Side-chain preferences at the interface between a minibinder and a phage protein

The target is a phage protein, or possibly a single domain of one.

Target sequence: MSVINVTMEELHEKLSKCIAGERLLIDQDGNRFSARIQHVGMTGVKVIPETDIKNSTHEPGDVEGTTVPYEDIWELEVKGVVYSRLFDKA

Starting sequence of the 92-residue minibinder: SNMSEPERREWLMRQAMKPILRALKKVDKGQMSVGGLLKVQAEAVQPLTADEIEILKNAFRGHAKKYPGVSEGDKAALVDNLERLRIAAAAQ

In silico complex, binder last:
Amino acid sequence: MSVINVTMEELHEKLSKCIAGERLLIDQDGNRFSARIQHVGMTGVKVIPETDIKNSTHEPGDVEGTTVPYEDIWELEVKGVVYSRLFDKA
Amino acid sequence: SNMSEPERREWLMRQAMKPILRALKKVDKGQMSVGGLLKVQAEAVQPLTADEIEILKNAFRGHAKKYPGVSEGDKAALVDNLERLRIAAAAQ
């Protein structure tokens, strides 16, 4: 498994290359969950947690996403790569 | 799957930092004492080398800046404890 140590800016850069709907495994302040990208913002990523998709009676496009600030992200996995902010000095 | 030694060291460092940060959040919210976090630090860094503790200490200092519920004096004490633990590890 590949682990890359990143800053918030580097995390934004990596996520900006992903497409909408791509699956993320997020560790937000010690809470791990999987989600799908809705929109990559400058200070956070808007996602739809997969449990919300599974429990919804609506199409995925109708589900209101939630923004995860990069500041809250300890680690994030996408396309088999783990991006870790645990050792981000900034 | 099997990890290379550098991958295993990286994993150990990540496993040490997570409980420390989780406890730091609790101290910030008044849900754990600073003394409790000192114990968490000591337990968490046991598998780490002195050099690894130095890296973790520097990163911890950065994370602590985000927690106004922890006094500057307590932040300094928490960093000093990691330095004490680093010195102890170096003496092994």
């Amino acid at each position: 498994m590949s682990v890359i140590n990143v800053t918030m800016e580097e995390l934004h850069e990596k996520l900006s290359k992903c497409i909408a709907g791509e699956r993320l495994l997020i560790d937000q302040d010690g809470n791990r969950f999987s989600a799908r990208i809705q929109h990559v913002g400058m200070t956070g990523v808007k996602v739809i947690p997969e449990t919300d998709i599974k429990n919804s009676t609506h199409e995925p496009g109708d589900v209101e996403g939630t923004t995860v600030p990069y500041e809250d992200i300890w680690e994030l996995e996408v396309k088999g790569v783990v991006y870790s902010r645990l050792f981000d000095k900034a | 799957s099997n990890m290379s030694e550098p991958e295993r060291r990286e994993w150990l460092m990540r496993q040490a930092m997570k409980p420390i940060l989780r406890a730091l959040k609790k101290v910030d919210k008044g849900q754990m004492s600073v003394g409790g976090l000192l114990k968490v630090q000591a337990e968490a860094v046991q598998p780490l080398t002195a050099d690894e503790i130095e890296i973790l200490k520097n990163a911890f200092r950065g994370h602590a800046k985000k927690y106004p519920g922890v006094s500057e004096g307590d932040k300094a004490a928490l960093v000093d404890n990691l330095e004490r633990l680093r010195i102890a590890a170096a003496a092994q």

The site on the target spans strand residues (V3, N5, D27, W74, E75, V82, S84), loop residues (D29, R85, L86, F87) and the helical E71, and the binder meets it with helices 1 and 3. All structures and changes in binding come from a predictive model's assessment of each interface, not from measurement. Every variant is made from, and compared with, the best design so far, termed the reference. Substitutions are always in the binder.

With E10Q and E54D, predicted binding improves. In helix 1, E10 hydrogen-bonds to the target's N5, whereas the neutral Q10 rests against V3. Position 54, in helix 3, makes no lasting contact either way, so position 10 is the more plausible cause, though it is not isolated. Both substitutions enter the reference.

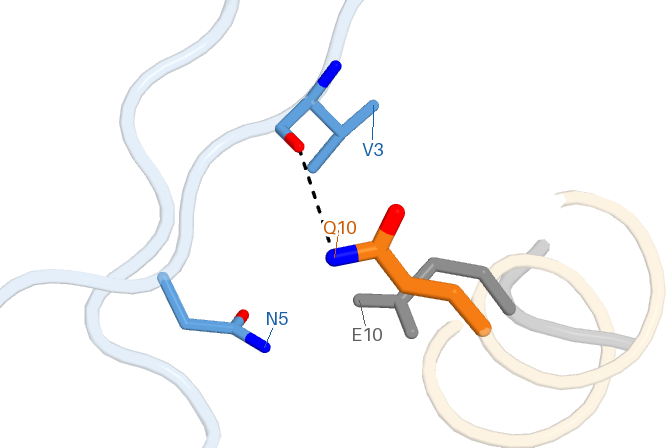
E10Q beside the target's V3 and N5, with the old side chain in gray, the new one in orange and target residues in blue. Only one of the repeated predictions is pictured each time, with dashes for its possible hydrogen bonds; the text goes by what most predictions agree on, which may be fewer bonds.

The complex formed by the target and the binder bearing L56F and Y67V is likely looser than with the reference. F56, in helix 3, lies against the target's F87 as leucine does, while loop position 67 loses a marginal contact with the target's D29. The larger ring may fit poorly, but the contacts do not settle the cause.

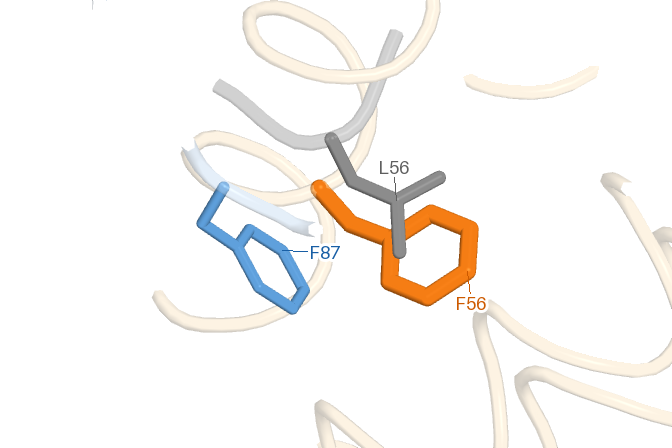
L56F with the target's F87.

The predicted effect of L21F and K66I is to weaken binding greatly. F21, in helix 1, retains contact with the target's W74 and adds L86. In helix 3, however, isoleucine cannot reproduce the hydrogen bond from K66 to the backbone of the target's E71, a loss that may outweigh the added packing.

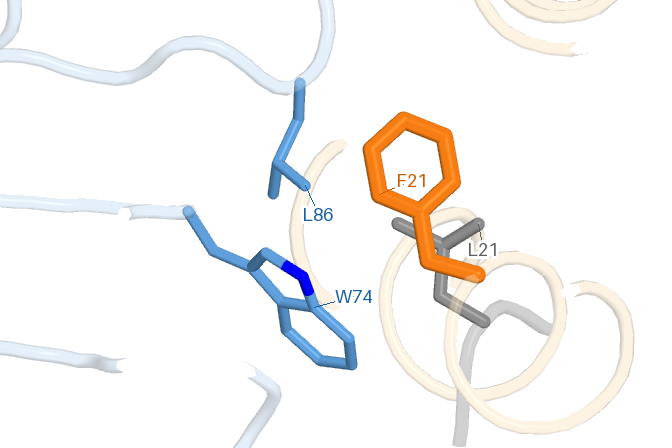
L21F with the target's W74 and L86.

The binder bearing R14Y and Y67K is expected to engage the target far less tightly than the reference does. R14, in helix 1, packs against the target's V3 and L86 and forms a salt bridge with E75. Tyrosine adds contacts with N5, S84 and F87 but forfeits the bridge, and K67 makes no lasting contact. Charge pairing may matter more here than breadth of contact.

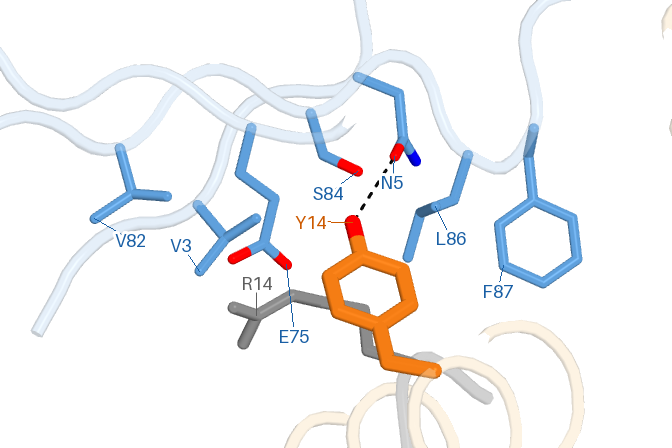
R14Y among the target's V3, N5, E75, S84, L86 and F87.

Carrying M13L and I55V, the binder forms a weaker predicted interaction than the reference. Position 13, in helix 1, still meets the target's F87, and V55, in helix 3, sits against that ring where isoleucine only grazes it. The contacts offer no clear explanation.

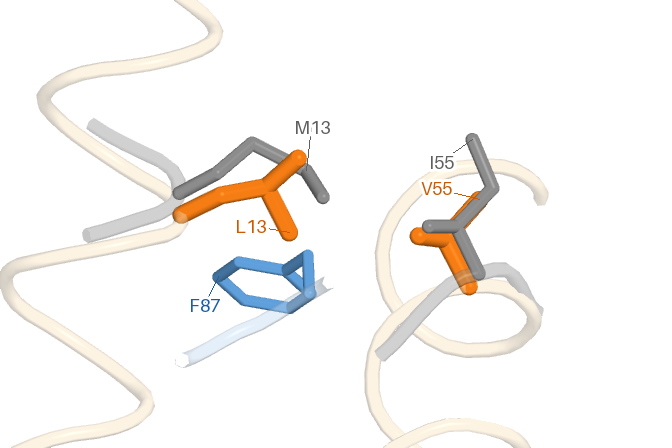
M13L and I55V around the target's F87.

With L21P and H63Q, modelled binding weakens sharply. P21 still touches the target's W74, and Q63, in helix 3, preserves the histidine's hydrogen bond to the backbone of the target's L86. Proline lacks an amide hydrogen and may distort helix 1, which would fit the loss of a hydrogen bond from the binder's K25 to the backbone of the target's D29.

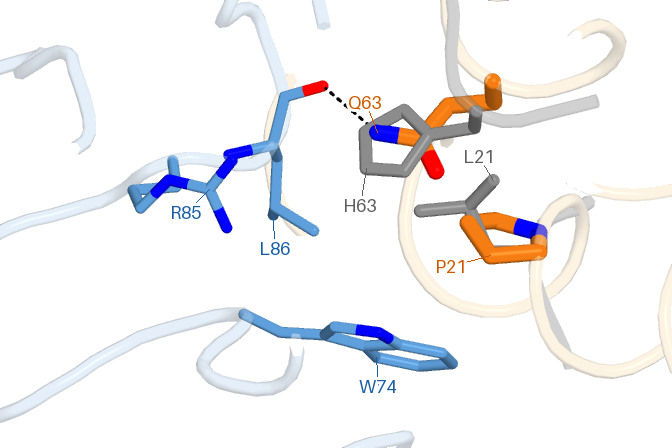
L21P and H63Q with the target's W74, R85 and L86.

The complex with the binder bearing L21W and L56F is likely much looser than with the reference. W21 stays against the target's W74, but F56 loses the contact L56 makes with F87, and the binder's H63 no longer bonds to the L86 backbone. Two enlarged side chains may displace helix 3 from the target loop.

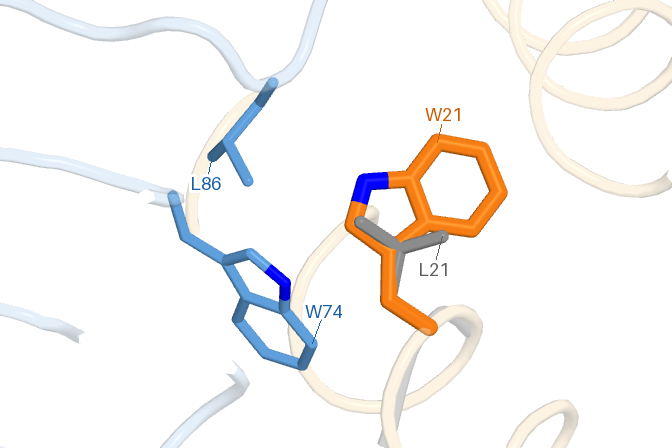
L21W with the target's W74 and L86.

What L21V and K66L are predicted to do to binding is weaken it severely. The shorter valine still reaches the target's W74, while L66, like isoleucine earlier, gives up the bond to the E71 backbone. Small, large and cyclic replacements for L21 have all fared badly, though each alongside another substitution.

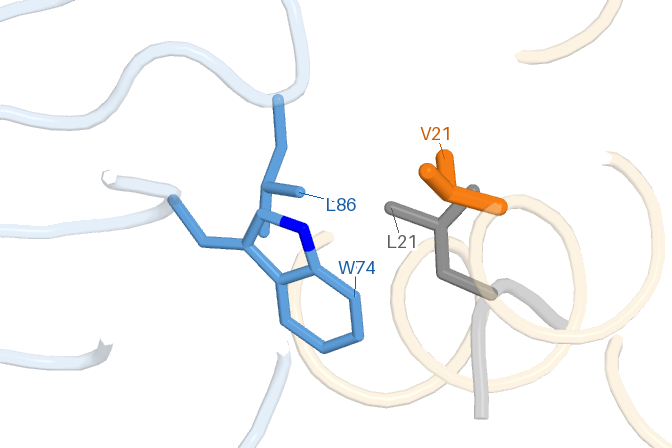
L21V with the target's W74 and L86.

The binder bearing R14Q and H63L engages the target much less tightly than the reference in the model. Q14 hydrogen-bonds to the target's E75 and S84, but loses the salt bridge and the contact with V3. L63 leans on the target's L86 without bonding to its backbone. Either lost polar interaction could account for the decline.

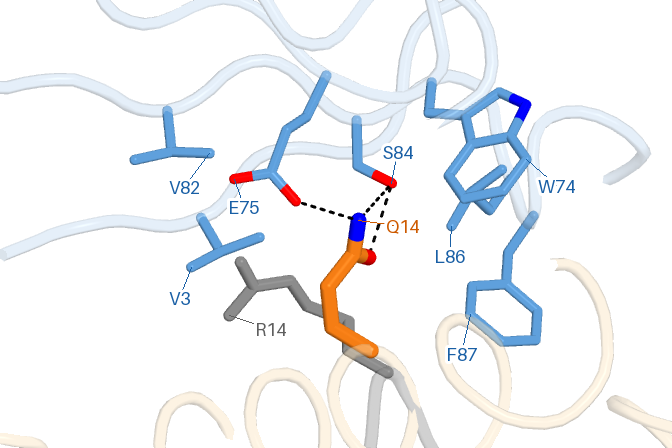
R14Q among the target's V3, E75, S84 and L86.

Carrying P19K and Y67V, the binder forms an interaction predicted to be stronger than that of the reference. Position 19 has no persistent target contact before or after, and V67 sheds the slight touch on the target's D29. Removing a proline may steady helix 1, although the contacts cannot show this. Both are retained, and the tolerance of Y67V here suggests that L56F caused their earlier joint decline.

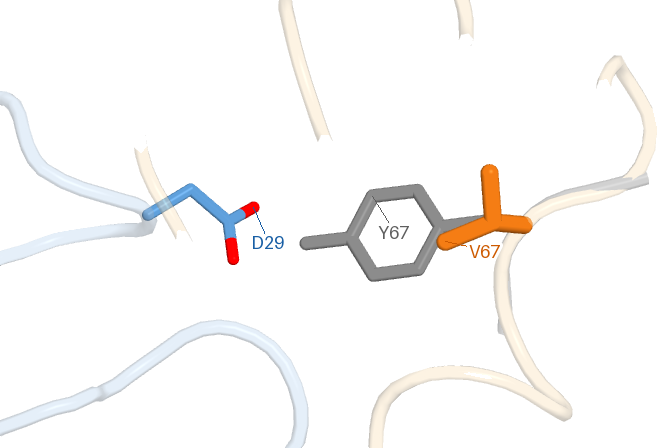
Y67V near the target's D29.

With Q10L and K18L, computed binding improves. L10 keeps the glutamine's packing against the target's V3 without its hydrogen bond to that residue's backbone. L18, also in helix 1, keeps the lysine's contacts with the target's W74 and L86 but loses a salt bridge to E75. Leucine plausibly suits these nonpolar neighbors better, while the binder's R14 still pairs with E75. Both substitutions join the reference.

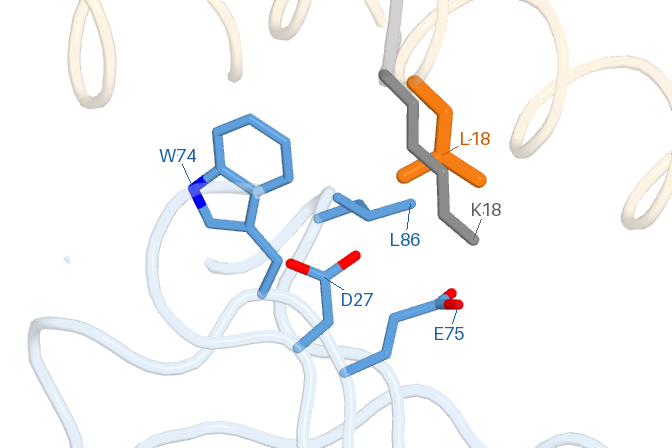
K18L with the target's W74, E75 and L86.

The complex with the binder bearing W11Y and I87A is likely no different in strength from that with the reference. Neither position, in helices 1 and 4 respectively, holds a contact with the target before or after. The reference is unchanged.

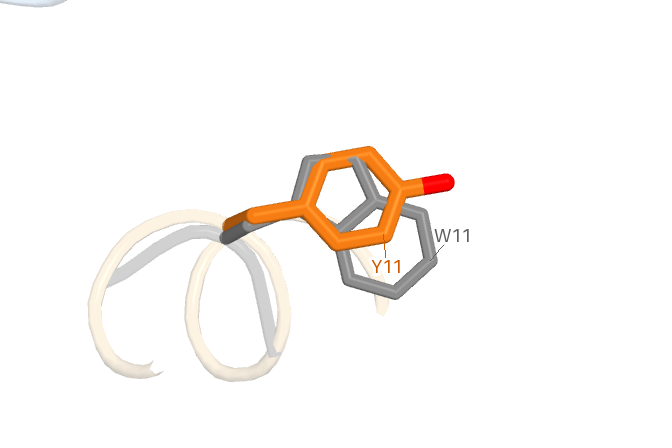
W11Y, with no target residue near enough to draw.

The expected effect of L10A and R22K is to weaken binding. Alanine is too short to maintain the contact with the target's V3, and the binder's K66 loses its bond to the E71 backbone. K22, in helix 1, settles against the target's W74, which arginine only brushes, but this apparently does not compensate.

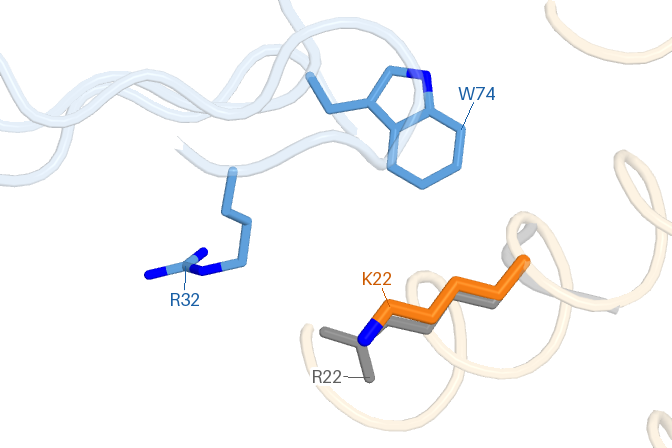
R22K with the target's R32 and W74.

The binder bearing D28S and A64L is predicted to engage the target about as tightly as the reference does, and is not adopted. Both positions, in helices 1 and 3, lack stable target contacts throughout. The bond from K66 to the target's E71 again disappears, so its loss alone probably does not explain the earlier declines.

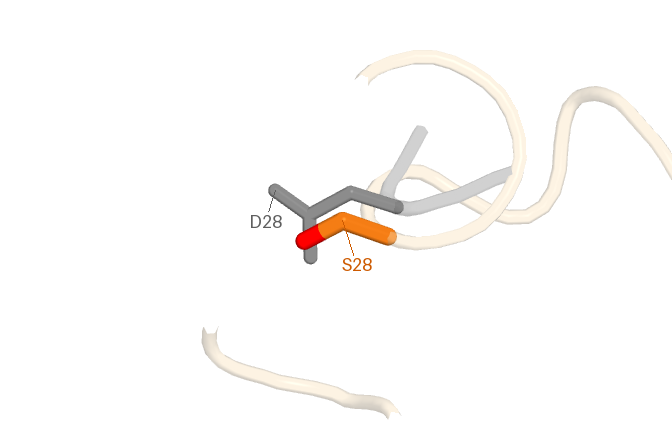
D28S, with no target residue within drawing range.

Carrying R14D and H63T, the binder forms a far weaker predicted interaction than the reference. The model cannot place this variant reliably, so its contacts are unknown. Aspartate would put a negative charge where arginine pairs with the target's E75, and threonine may be too short to reach the L86 backbone.

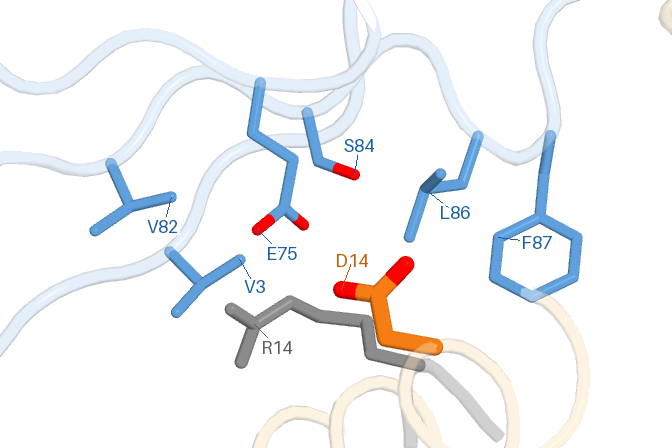
R14D overlaid on the reference pose, near the target's V3, E75 and L86.

With L10Y and L18Y, predicted binding weakens. Y10 touches the target's F87 as well as V3, and Y18 adds hydrogen bonds to D27 and E75 while keeping W74 and L86. These gains leave the decline unexplained, though the rings may fit less comfortably than leucine.

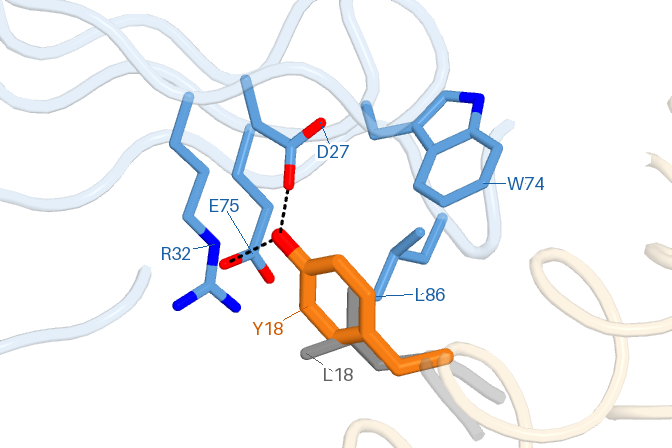
L18Y with the target's D27, W74, E75 and L86.

The complex with the binder bearing M17K and K66R is likely far looser than with the reference. K17, in helix 1, keeps the methionine's contacts with the target's L86 and F87 and bonds to the L86 backbone, but bringing a charge into this nonpolar patch is probably costly. R66 retains the bond to the target's E71 backbone, loses the packing against that residue and remains near the like-charged R85.

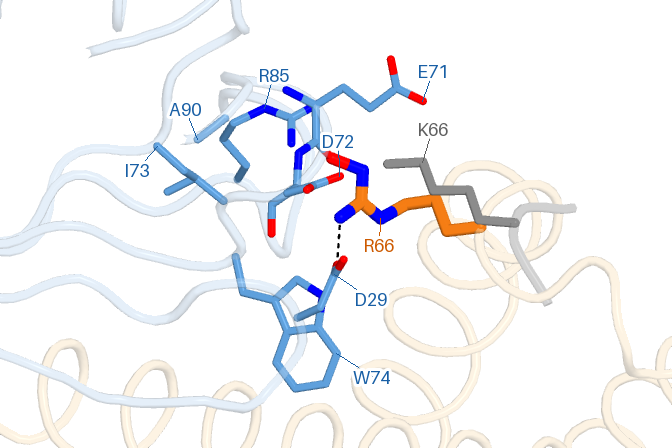
K66R with the target's E71 and R85.

The best design overall carries E10L, K18L, P19K, E54D and Y67V. Its interface is modelled with confidence, and its predicted binding is far stronger than that of the starting design.

Final sequence: SNMSEPERRLWLMRQAMLKILRALKKVDKGQMSVGGLLKVQAEAVQPLTADEIDILKNAFRGHAKKVPGVSEGDKAALVDNLERLRIAAAAQ

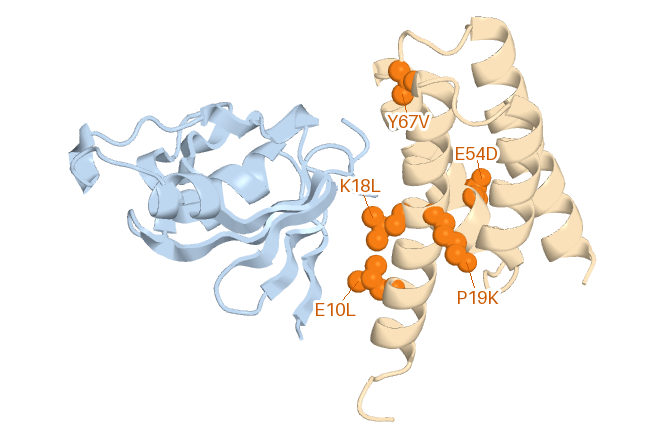
The final complex, with the target in pale blue, the binder in pale orange and side chains that differ from the start as orange spheres.

Because substitutions come in pairs, individual preferences remain inferences. The predictions favor a largely aliphatic binder face: L10 on the target's V3, L18 and L21 on W74, M17 and L18 on L86, and M13, M17, L56 and A59 around F87. Alongside this packing, they favor R14 paired with the target's E75, H63 bonded to the L86 backbone and K66 beside E71. They disfavor aromatic rings at binder positions 10, 18, 21 and 56, truncation at 10, a charge at 17, a neutral or acidic residue at 14, and proline within helix 1. Additional contacts alone do not ensure tighter predicted binding to this target.